Student: A methionine on the target sits among three tyrosines of the antibody. Which proteins are these?

Tutor: The target is a DUF4926 domain-containing protein from Rhodospirillales, possibly just one domain of it, and the binder is an antibody Fv. All structures and binding outcomes here come from computation, not measurement.

Student: The target sequence is: MQVVYVYQGGRDQALEGEVLELFPGARTLAATPGMQGMTEVTLEFPGGPVPDAVDRLRAMPRIVDAAPGSLGEGA

The starting design is: VH: QVKLVESGGGVVQPGRSLRLSCEASGFTFRYYFMHWVRQAPGKGLEWVAVINKDGTTTYYADSVKGRFTISRDNSKNTVFMQMDSLRAEDTAVYYCHRIDYLPRYRNDYWGQGTLVTVSS VL: DIQMTQSPSTLSASVGDRVTITCRASQFINGYLAWYQQKPGKAPKLLIYKASNLKSGVPSRFSGSGSETHFTLTISSLQPDDVATYYCQEYKSSPLTFGQGTKVEIK

Modelled complex:
Amino acid sequence: MQVVYVYQGGRDQALEGEVLELFPGARTLAATPGMQGMTEVTLEFPGGPVPDAVDRLRAMPRIVDAAPGSLGEGA
Amino acid sequence: QVKLVESGGGVVQPGRSLRLSCEASGFTFRYYFMHWVRQAPGKGLEWVAVINKDGTTTYYADSVKGRFTISRDNSKNTVFMQMDSLRAEDTAVYYCHRIDYLPRYRNDYWGQGTLVTVSS
Amino acid sequence: DIQMTQSPSTLSASVGDRVTITCRASQFINGYLAWYQQKPGKAPKLLIYKASNLKSGVPSRFSGSGSETHFTLTISSLQPDDVATYYCQEYKSSPLTFGQGTKVEIK
Repeated sequence: MQVVYVYQGGRDQALEGEVLELFPGARTLAATPGMQGMTEVTLEFPGGPVPDAVDRLRAMPRIVDAAPGSLGEGA
Repeated sequence: QVKLVESGGGVVQPGRSLRLSCEASGFTFRYYFMHWVRQAPGKGLEWVAVINKDGTTTYYADSVKGRFTISRDNSKNTVFMQMDSLRAEDTAVYYCHRIDYLPRYRNDYWGQGTLVTVSS
Repeated sequence: DIQMTQSPSTLSASVGDRVTITCRASQFINGYLAWYQQKPGKAPKLLIYKASNLKSGVPSRFSGSGSETHFTLTISSLQPDDVATYYCQEYKSSPLTFGQGTKVEIK
């Protein structure tokens, strides 16, 4: 299962680490520059589905948005 | 299901103030940045302002900076715009707007708009 | 700030005609370009995002292309329901910038 999230600014590995602490077993596959000076991060859950992962990411103050990786469908 | 409803527009004289409101429903409001976009009669769209999730960061178009203030109350699912020192060129329909930044700006939502007329 | 220049300002065509609207950005926007349709008295409606992706529910006669500073919206066969004003918008950077609009009419 993959999820994409964006945060404002250039790559911030401390923030990405904070995300990983909230999701045990997740890992970062990629972090690339996005629109409006944001960083776009692809997160993988190799252990299977994580319920509400998108909503939990959206709840974080520094996360601008999150969505399912390849389909773009909201939870 | 996502619904945005603007209110507070009206006719005012130059130099006066108005406060716009936008009530949101159908989504978890506190998770989203909110925008105002305006359109003068017979003219194109102009982005006006944005506010982040907790209201701590705002950004404005140069045309309104220093006169307009965007704010939000997440307990009421409402975004506001305080418009001070209004000018004739501020005459427009004002839209409340939610933009989904992922994947790649795929969805956006607009209210019906509220008309502000600034005239002598 | 990025400037968006749209052409033509007004376009008249017959039902069934192929219609092309262009939008030029003053700098590279990495394909972060949206197209909106707006009918009188209504809020804008998103048609195309990231230059070429058709939003769900939008008729397949609409298409978008472009990748650097030159972008097009095409209606392959104009229908009466397509009479509207069309706007491009860049969302590469803040402030977000709209083109001035193209009014599409039926002859």

Tutor: That methionine is Met35. Numbering runs sequentially along each chain. HC and LC mark the antibody's heavy and light chains, and unmarked residues are the target's. Each variant builds on the best so far, the working design.

Student: HC Tyr31, in CDR-H1, rests against Asp55, Arg58 and Ala59. Gain, loss or no change from HC Y31F?

Tutor: No predicted change, so tyrosine stays. Phenylalanine keeps Arg58 and Ala59 but loses Asp55, suggesting the hydroxyl adds little.

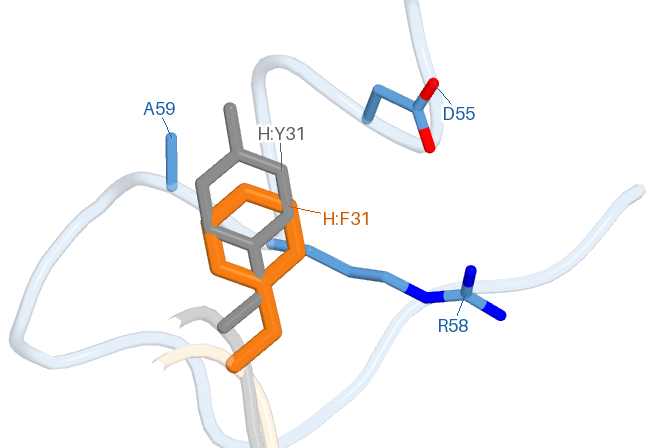
HC Y31F beside Asp55, Arg58 and Ala59, with the old side chain gray, the new one orange and target residues blue. Each close-up shows one of several predicted models, with close polar atoms joined by dashes; the text follows the consensus of the predictions, so the two can differ.

Student: HC Pro103 and HC Tyr105, in CDR-H3, make no consistent contact, while LC Lys92, in CDR-L3, hydrogen-bonds to Gln36 backbone to backbone. How does HC P103L with HC Y105I and LC K92I rank?

Tutor: The working design is predicted to bind more strongly. The variant has no reliable pose, and no single substitution can be blamed.

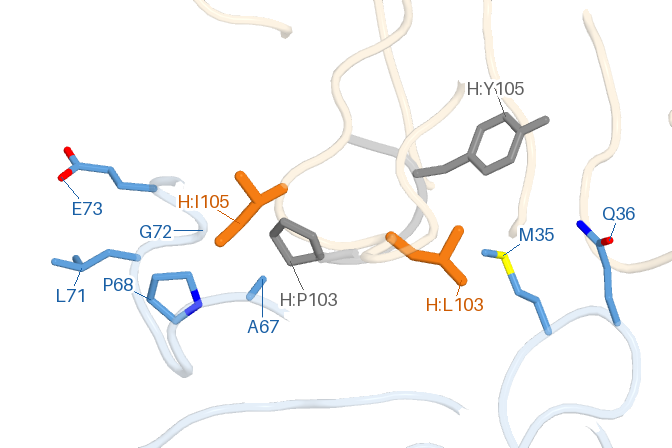
HC Y105I and HC P103L, overlaid on the earlier pose, near Met35, Ala67, Pro68 and Leu71.

Student: HC Asp100, in CDR-H3, lies near the similarly charged Asp65. Is the effect of HC D100L on affinity positive, negative or null?

Tutor: Negative, as modelled, with the pose uncertain. Leucine removes the repulsion, but a bulky, nonpolar group probably suits a carboxylate neighbour poorly.

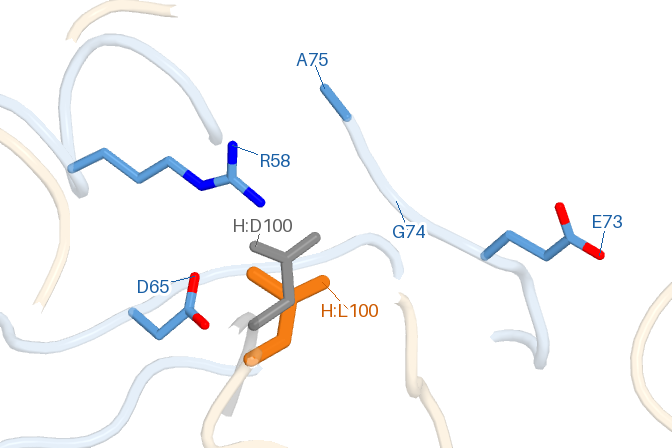
HC D100L with Arg58, Asp65 and Glu73.

Student: LC Tyr32, in CDR-L1, covers Gly34 and Met35 and hydrogen-bonds to the Met35 backbone. Gain or loss from LC Y32W?

Tutor: A predicted loss, without a dependable pose. The larger double ring may not fit here.

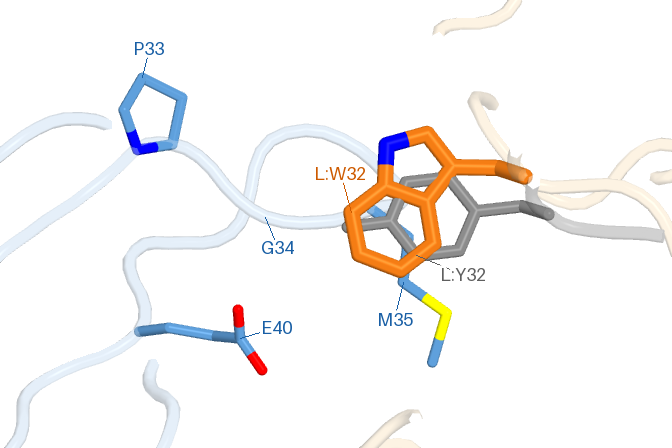
LC Y32W with Pro33, Gly34 and Met35.

Student: LC Tyr91 leans on Met35, and its backbone bonds to Gln36. HC Pro103 and HC Arg106 have no regular partners. Which binds better, the working design or HC P103V with HC R106T and LC Y91H?

Tutor: The working design, by prediction. The variant's placement is unclear. Poorer cover for Met35 is plausible, but the three effects cannot be separated.

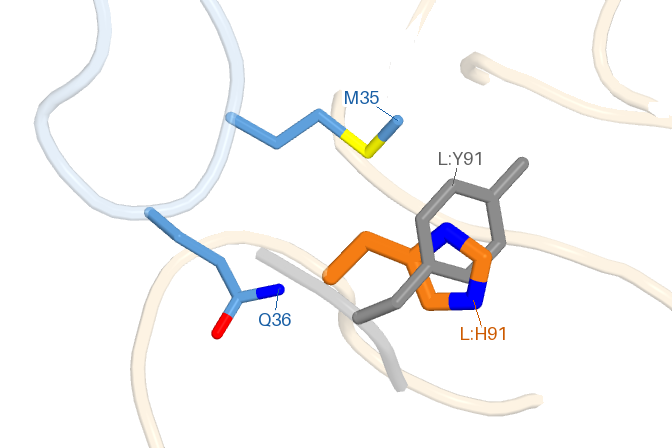
LC Y91H with Met35 and Gln36.

Student: HC Phe33 touches Val64, and HC Lys53, in CDR-H2, bonds to the backbone of Arg58, Met60 and Ile63. What effect has HC F33Y with HC K53Q and HC P103A, at the uncontacted proline?

Tutor: A negative one on predicted affinity, and no clear pose emerges. Lysine's charged tip suits a cluster of backbone carbonyls, so losing it may contribute.

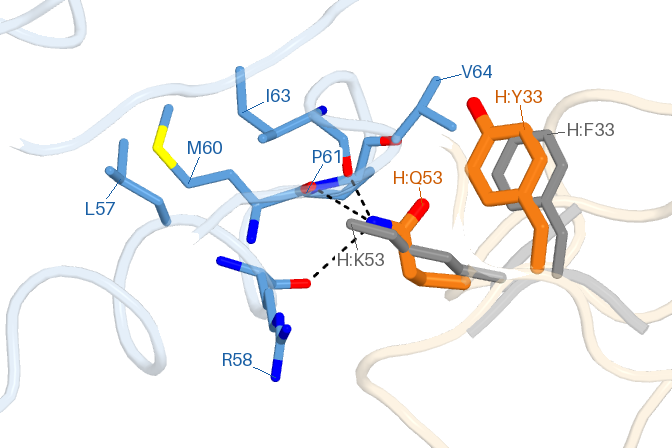
HC K53Q and HC F33Y with Arg58, Met60, Ile63 and Val64.

Student: HC Asp100 still faces Asp65. Gain, loss or no change from HC D100S?

Tutor: A predicted gain, and this becomes the working design. Serine hydrogen-bonds to Asp65, although LC Tyr32 and LC Tyr91 lose their bonds to Met35 and Gln36. Unlike leucine, it apparently replaces the repulsion with a small polar partner.

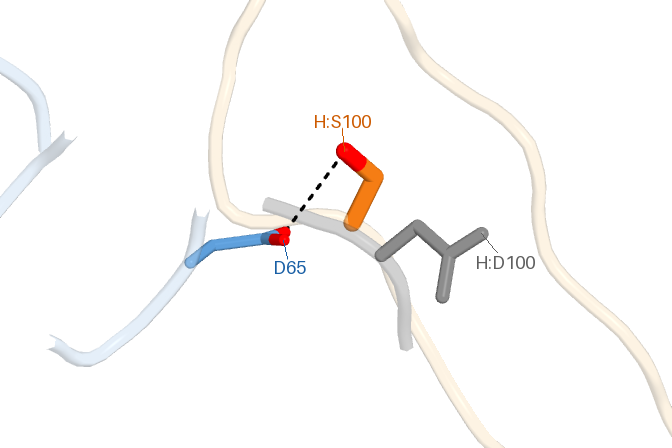
HC D100S with Asp65.

Student: How does HC F33A rank, given that the CDR-H1 phenylalanine lies against Val64?

Tutor: The working design is expected to bind far more strongly. The variant's pose is unresolved, and alanine is probably too short to cover that hydrophobic valine.

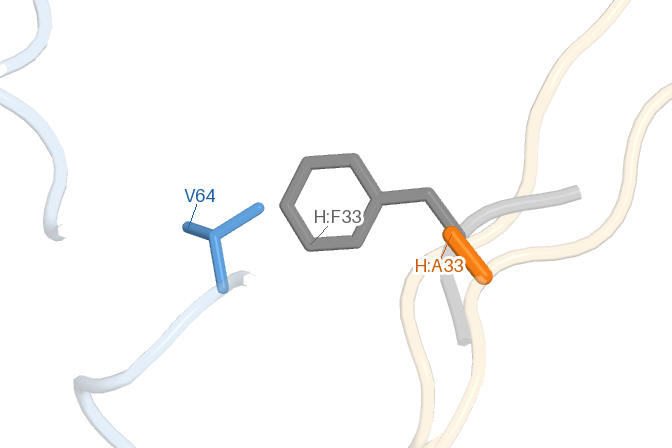
HC F33A with Val64.

Student: HC Ser100 now bonds to Asp65. Is HC S100T positive, negative or null?

Tutor: Negative, by prediction. Threonine only grazes Met35 and Asp65, and contacts shift elsewhere in both chains. Its extra methyl may keep the hydroxyl from bonding.

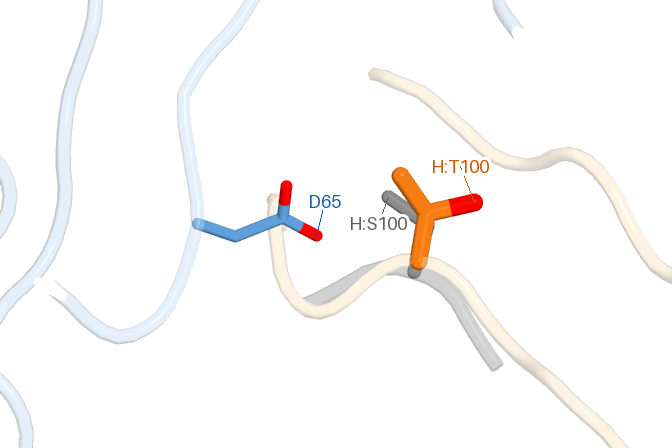
HC S100T with Asp65.

Student: LC Lys92 holds Gln36 through its backbone. Gain or loss from LC K92Q?

Tutor: A computed loss. The backbone bond survives, while HC Leu102 loses touch with Glu40. The contacts offer no clear explanation.

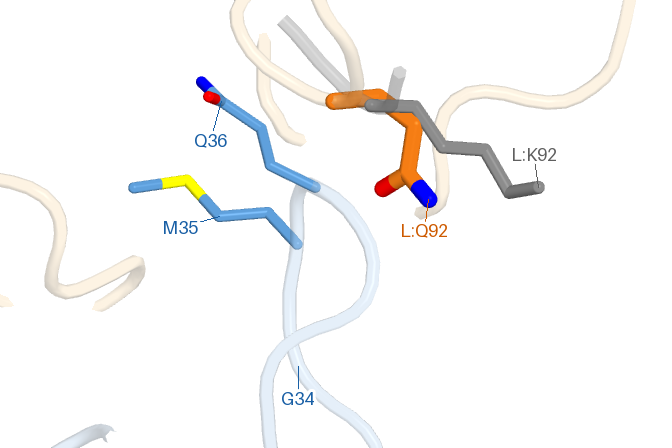
LC K92Q with Gly34, Met35 and Gln36.

Student: HC Pro103 now brushes Glu40. How does HC P103S compare with the working design?

Tutor: The variant is predicted to be stronger and is carried forward. Serine bonds to Glu40 through both backbone and side chain, and HC Leu102 gains Tyr5. Proline has neither a backbone NH nor a hydroxyl to offer a carboxylate, which likely explains the difference.

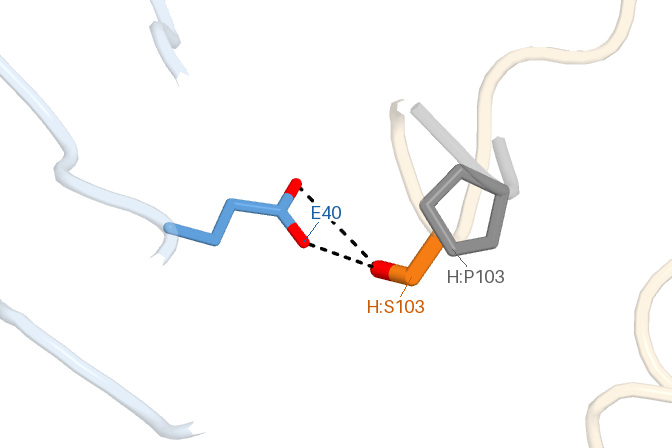
HC P103S with Glu40.

Student: HC Tyr32, in CDR-H1, both lies against Arg58 and hydrogen-bonds to it. What is the effect of HC Y32N?

Tutor: Strongly negative in the prediction. Asparagine makes no lasting contact, and LC Lys55 loses Glu73. New contacts with Gly74 and Gln36 do not compensate. Arg58 seems to need the ring's reach and broad face.

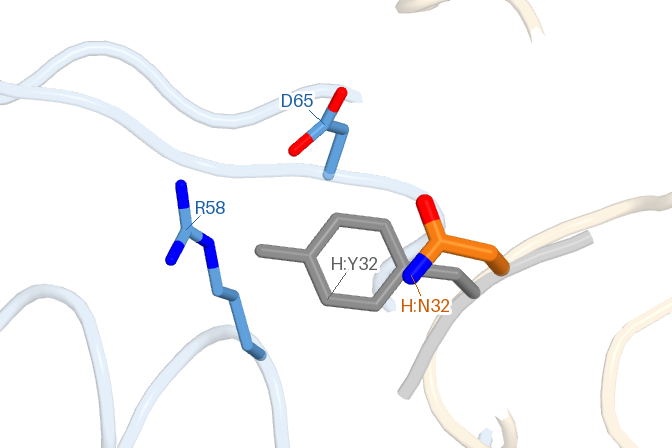
HC Y32N with Arg58 and Asp65.

Student: HC Arg106, in CDR-H3, skims Glu73. Gain, loss or no change from HC R106Y?

Tutor: A predicted gain, giving a new working design. Yet tyrosine scarcely reaches Met35, the HC Ser100 bond to Asp65 disappears, and contacts with Glu40 and Glu73 are lost. The contacts do not account for this result.

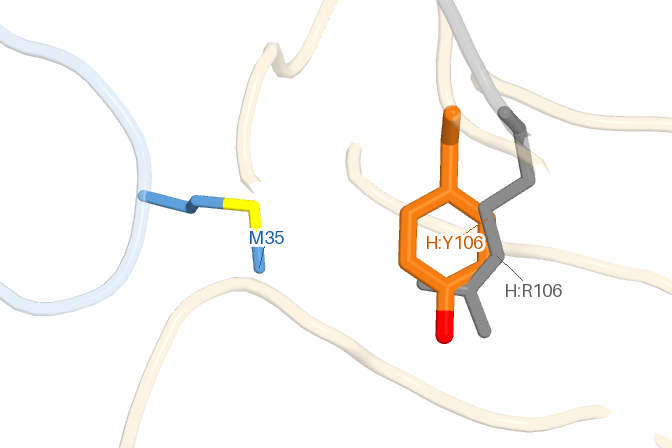
HC R106Y with Met35.

Student: HC Ser100 now just grazes Met35 and Asp65, LC Tyr32 covers Gly34 and Met35, and LC Tyr91 also meets Met35. Where does HC S100R with LC Y32A and LC Y91H rank?

Tutor: Far below the working design in predicted binding, with no trustworthy pose. Arginine may crowd its site, or Met35 may miss its tyrosines, but neither effect is isolated.

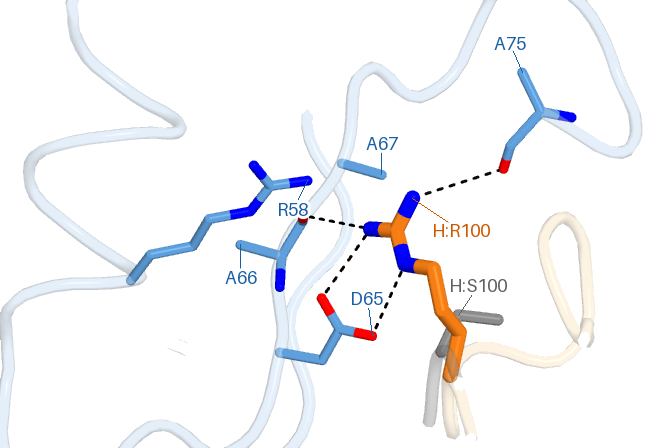
HC S100R with Arg58, Asp65 and Ala67.

Student: HC Leu102 nestles against Val4, Tyr5, Val6, Asp65, Ala66 and Ala67. HC Tyr105 touches Leu71 and bonds to the Gly69 backbone, and LC Lys92 bonds to Gln36. Is HC L102F with HC Y105F and LC K92S positive, negative or null?

Tutor: About null, as computed, so none is kept. HC Phe102 retains only Val4, HC Phe105 has no stable partner, and LC Ser92 preserves the backbone bond. Why the lost contacts cost so little is unclear.

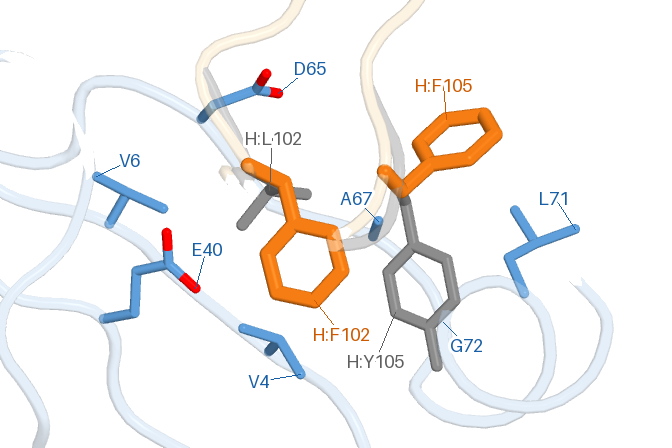
HC L102F and HC Y105F with Val4, Val6, Ala67 and Leu71.

Student: HC Tyr101 spans Met35, Met38 and Val64, and its backbone bonds to Asp65. HC Ser100 lightly touches Met35 and Asp65, and LC Tyr32 covers Gly34 and Met35. Gain or loss from HC S100N with HC Y101V and LC Y32L?

Tutor: A large predicted loss, with the pose in doubt. Removing two rings from around Met35 is a likely cause, though asparagine could also contribute.

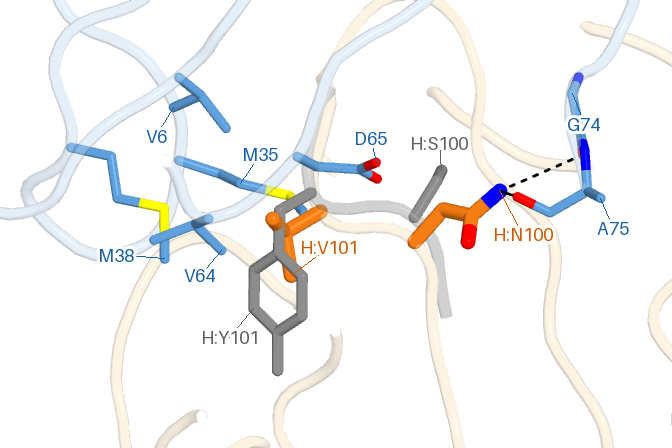
HC Y101V and HC S100N with Met35, Met38, Val64 and Asp65.

Student: And LC Y32H alone, at that contact with Gly34 and Met35? Which design is stronger?

Tutor: Neither, since they look equivalent in the prediction, and tyrosine stays. Histidine keeps only Met35. Considering the tryptophan result, a single ring seems to fit and suffice.

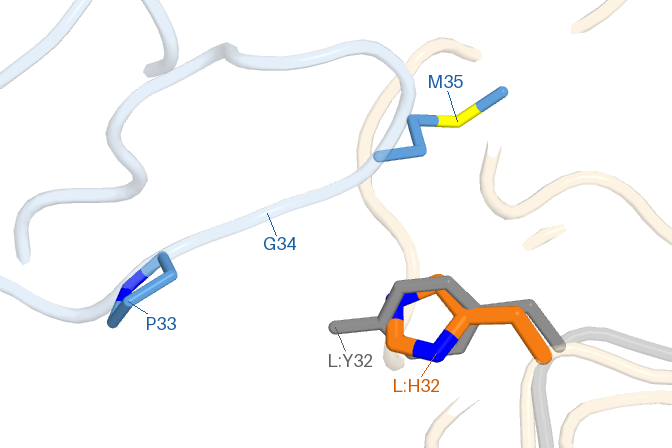
LC Y32H with Pro33, Gly34 and Met35.

Student: HC Ile99 makes slight contact with Met35, LC Ser94 does so with Gln36, and LC Pro95 has no consistent contact. What is the effect of HC I99R with LC S94Q and LC P95K?

Tutor: Positive for predicted affinity, and all three are kept. LC Gln94 settles against Gln36, while the arginine and lysine find no steady partner. HC Leu102 regains Glu40, and LC Tyr32 its bond to the Met35 backbone. Glutamine's longer reach may help, but the credit cannot be divided.

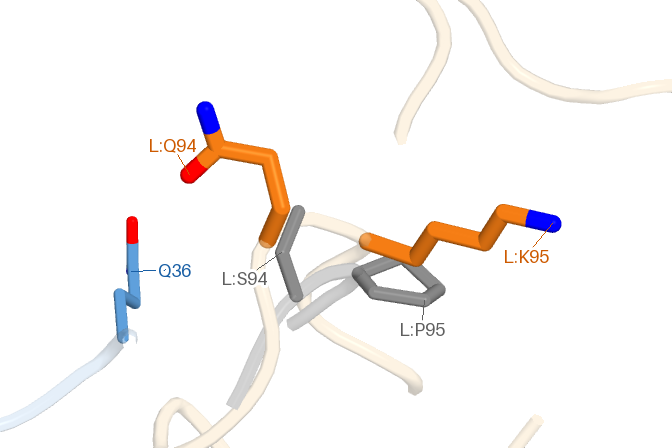
LC S94Q and LC P95K with Gln36.

Student: Which design is best overall?

Tutor: That one, carrying HC I99R, D100S, P103S and R106Y with LC S94Q and P95K. It is predicted to bind far better than the start, with a confidently modelled interface in which HC Ser100 again bonds to Asp65.

Its sequence is: VH: QVKLVESGGGVVQPGRSLRLSCEASGFTFRYYFMHWVRQAPGKGLEWVAVINKDGTTTYYADSVKGRFTISRDNSKNTVFMQMDSLRAEDTAVYYCHRRSYLSRYYNDYWGQGTLVTVSS VL: DIQMTQSPSTLSASVGDRVTITCRASQFINGYLAWYQQKPGKAPKLLIYKASNLKSGVPSRFSGSGSETHFTLTISSLQPDDVATYYCQEYKSQKLTFGQGTKVEIK

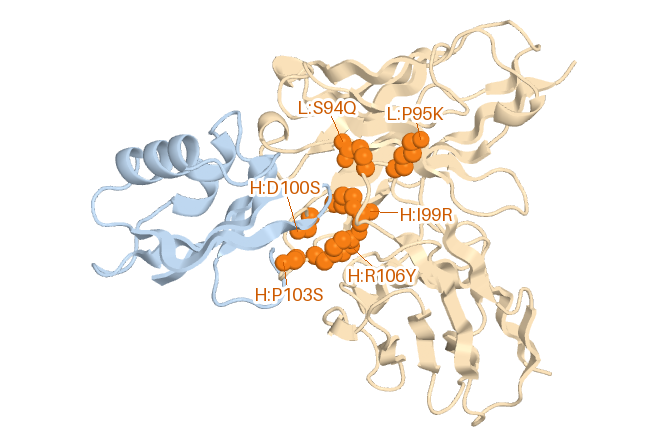
The final complex, with the target pale blue, the binder pale orange and side chains that differ from the start as orange spheres.

Student: So what does this target want from a binder?

Tutor: The predictions favor aromatic rings at HC Tyr32 against Arg58 and at HC Phe33 over Val64. They also favor small hydrogen-bond donors facing the acids, HC Ser100 at Asp65 and HC Ser103 at Glu40. HC Tyr106 and LC Lys92 are preferred for less evident reasons.

HC Tyr101, LC Tyr32 and LC Tyr91 surround Met35, HC Lys53 holds the backbone around Met60, and CDR-L3 bonds to Gln36. These look worth keeping, though much of that evidence comes from combined substitutions. HC Leu102 touches many residues, but is not shown to be essential.

Phenylalanine at HC 31 and histidine at LC 32 appear tolerated. The predictions argue against shrinking the rings at HC 32 or HC 33, tryptophan at LC 32, and either negative charge or added bulk at HC 100.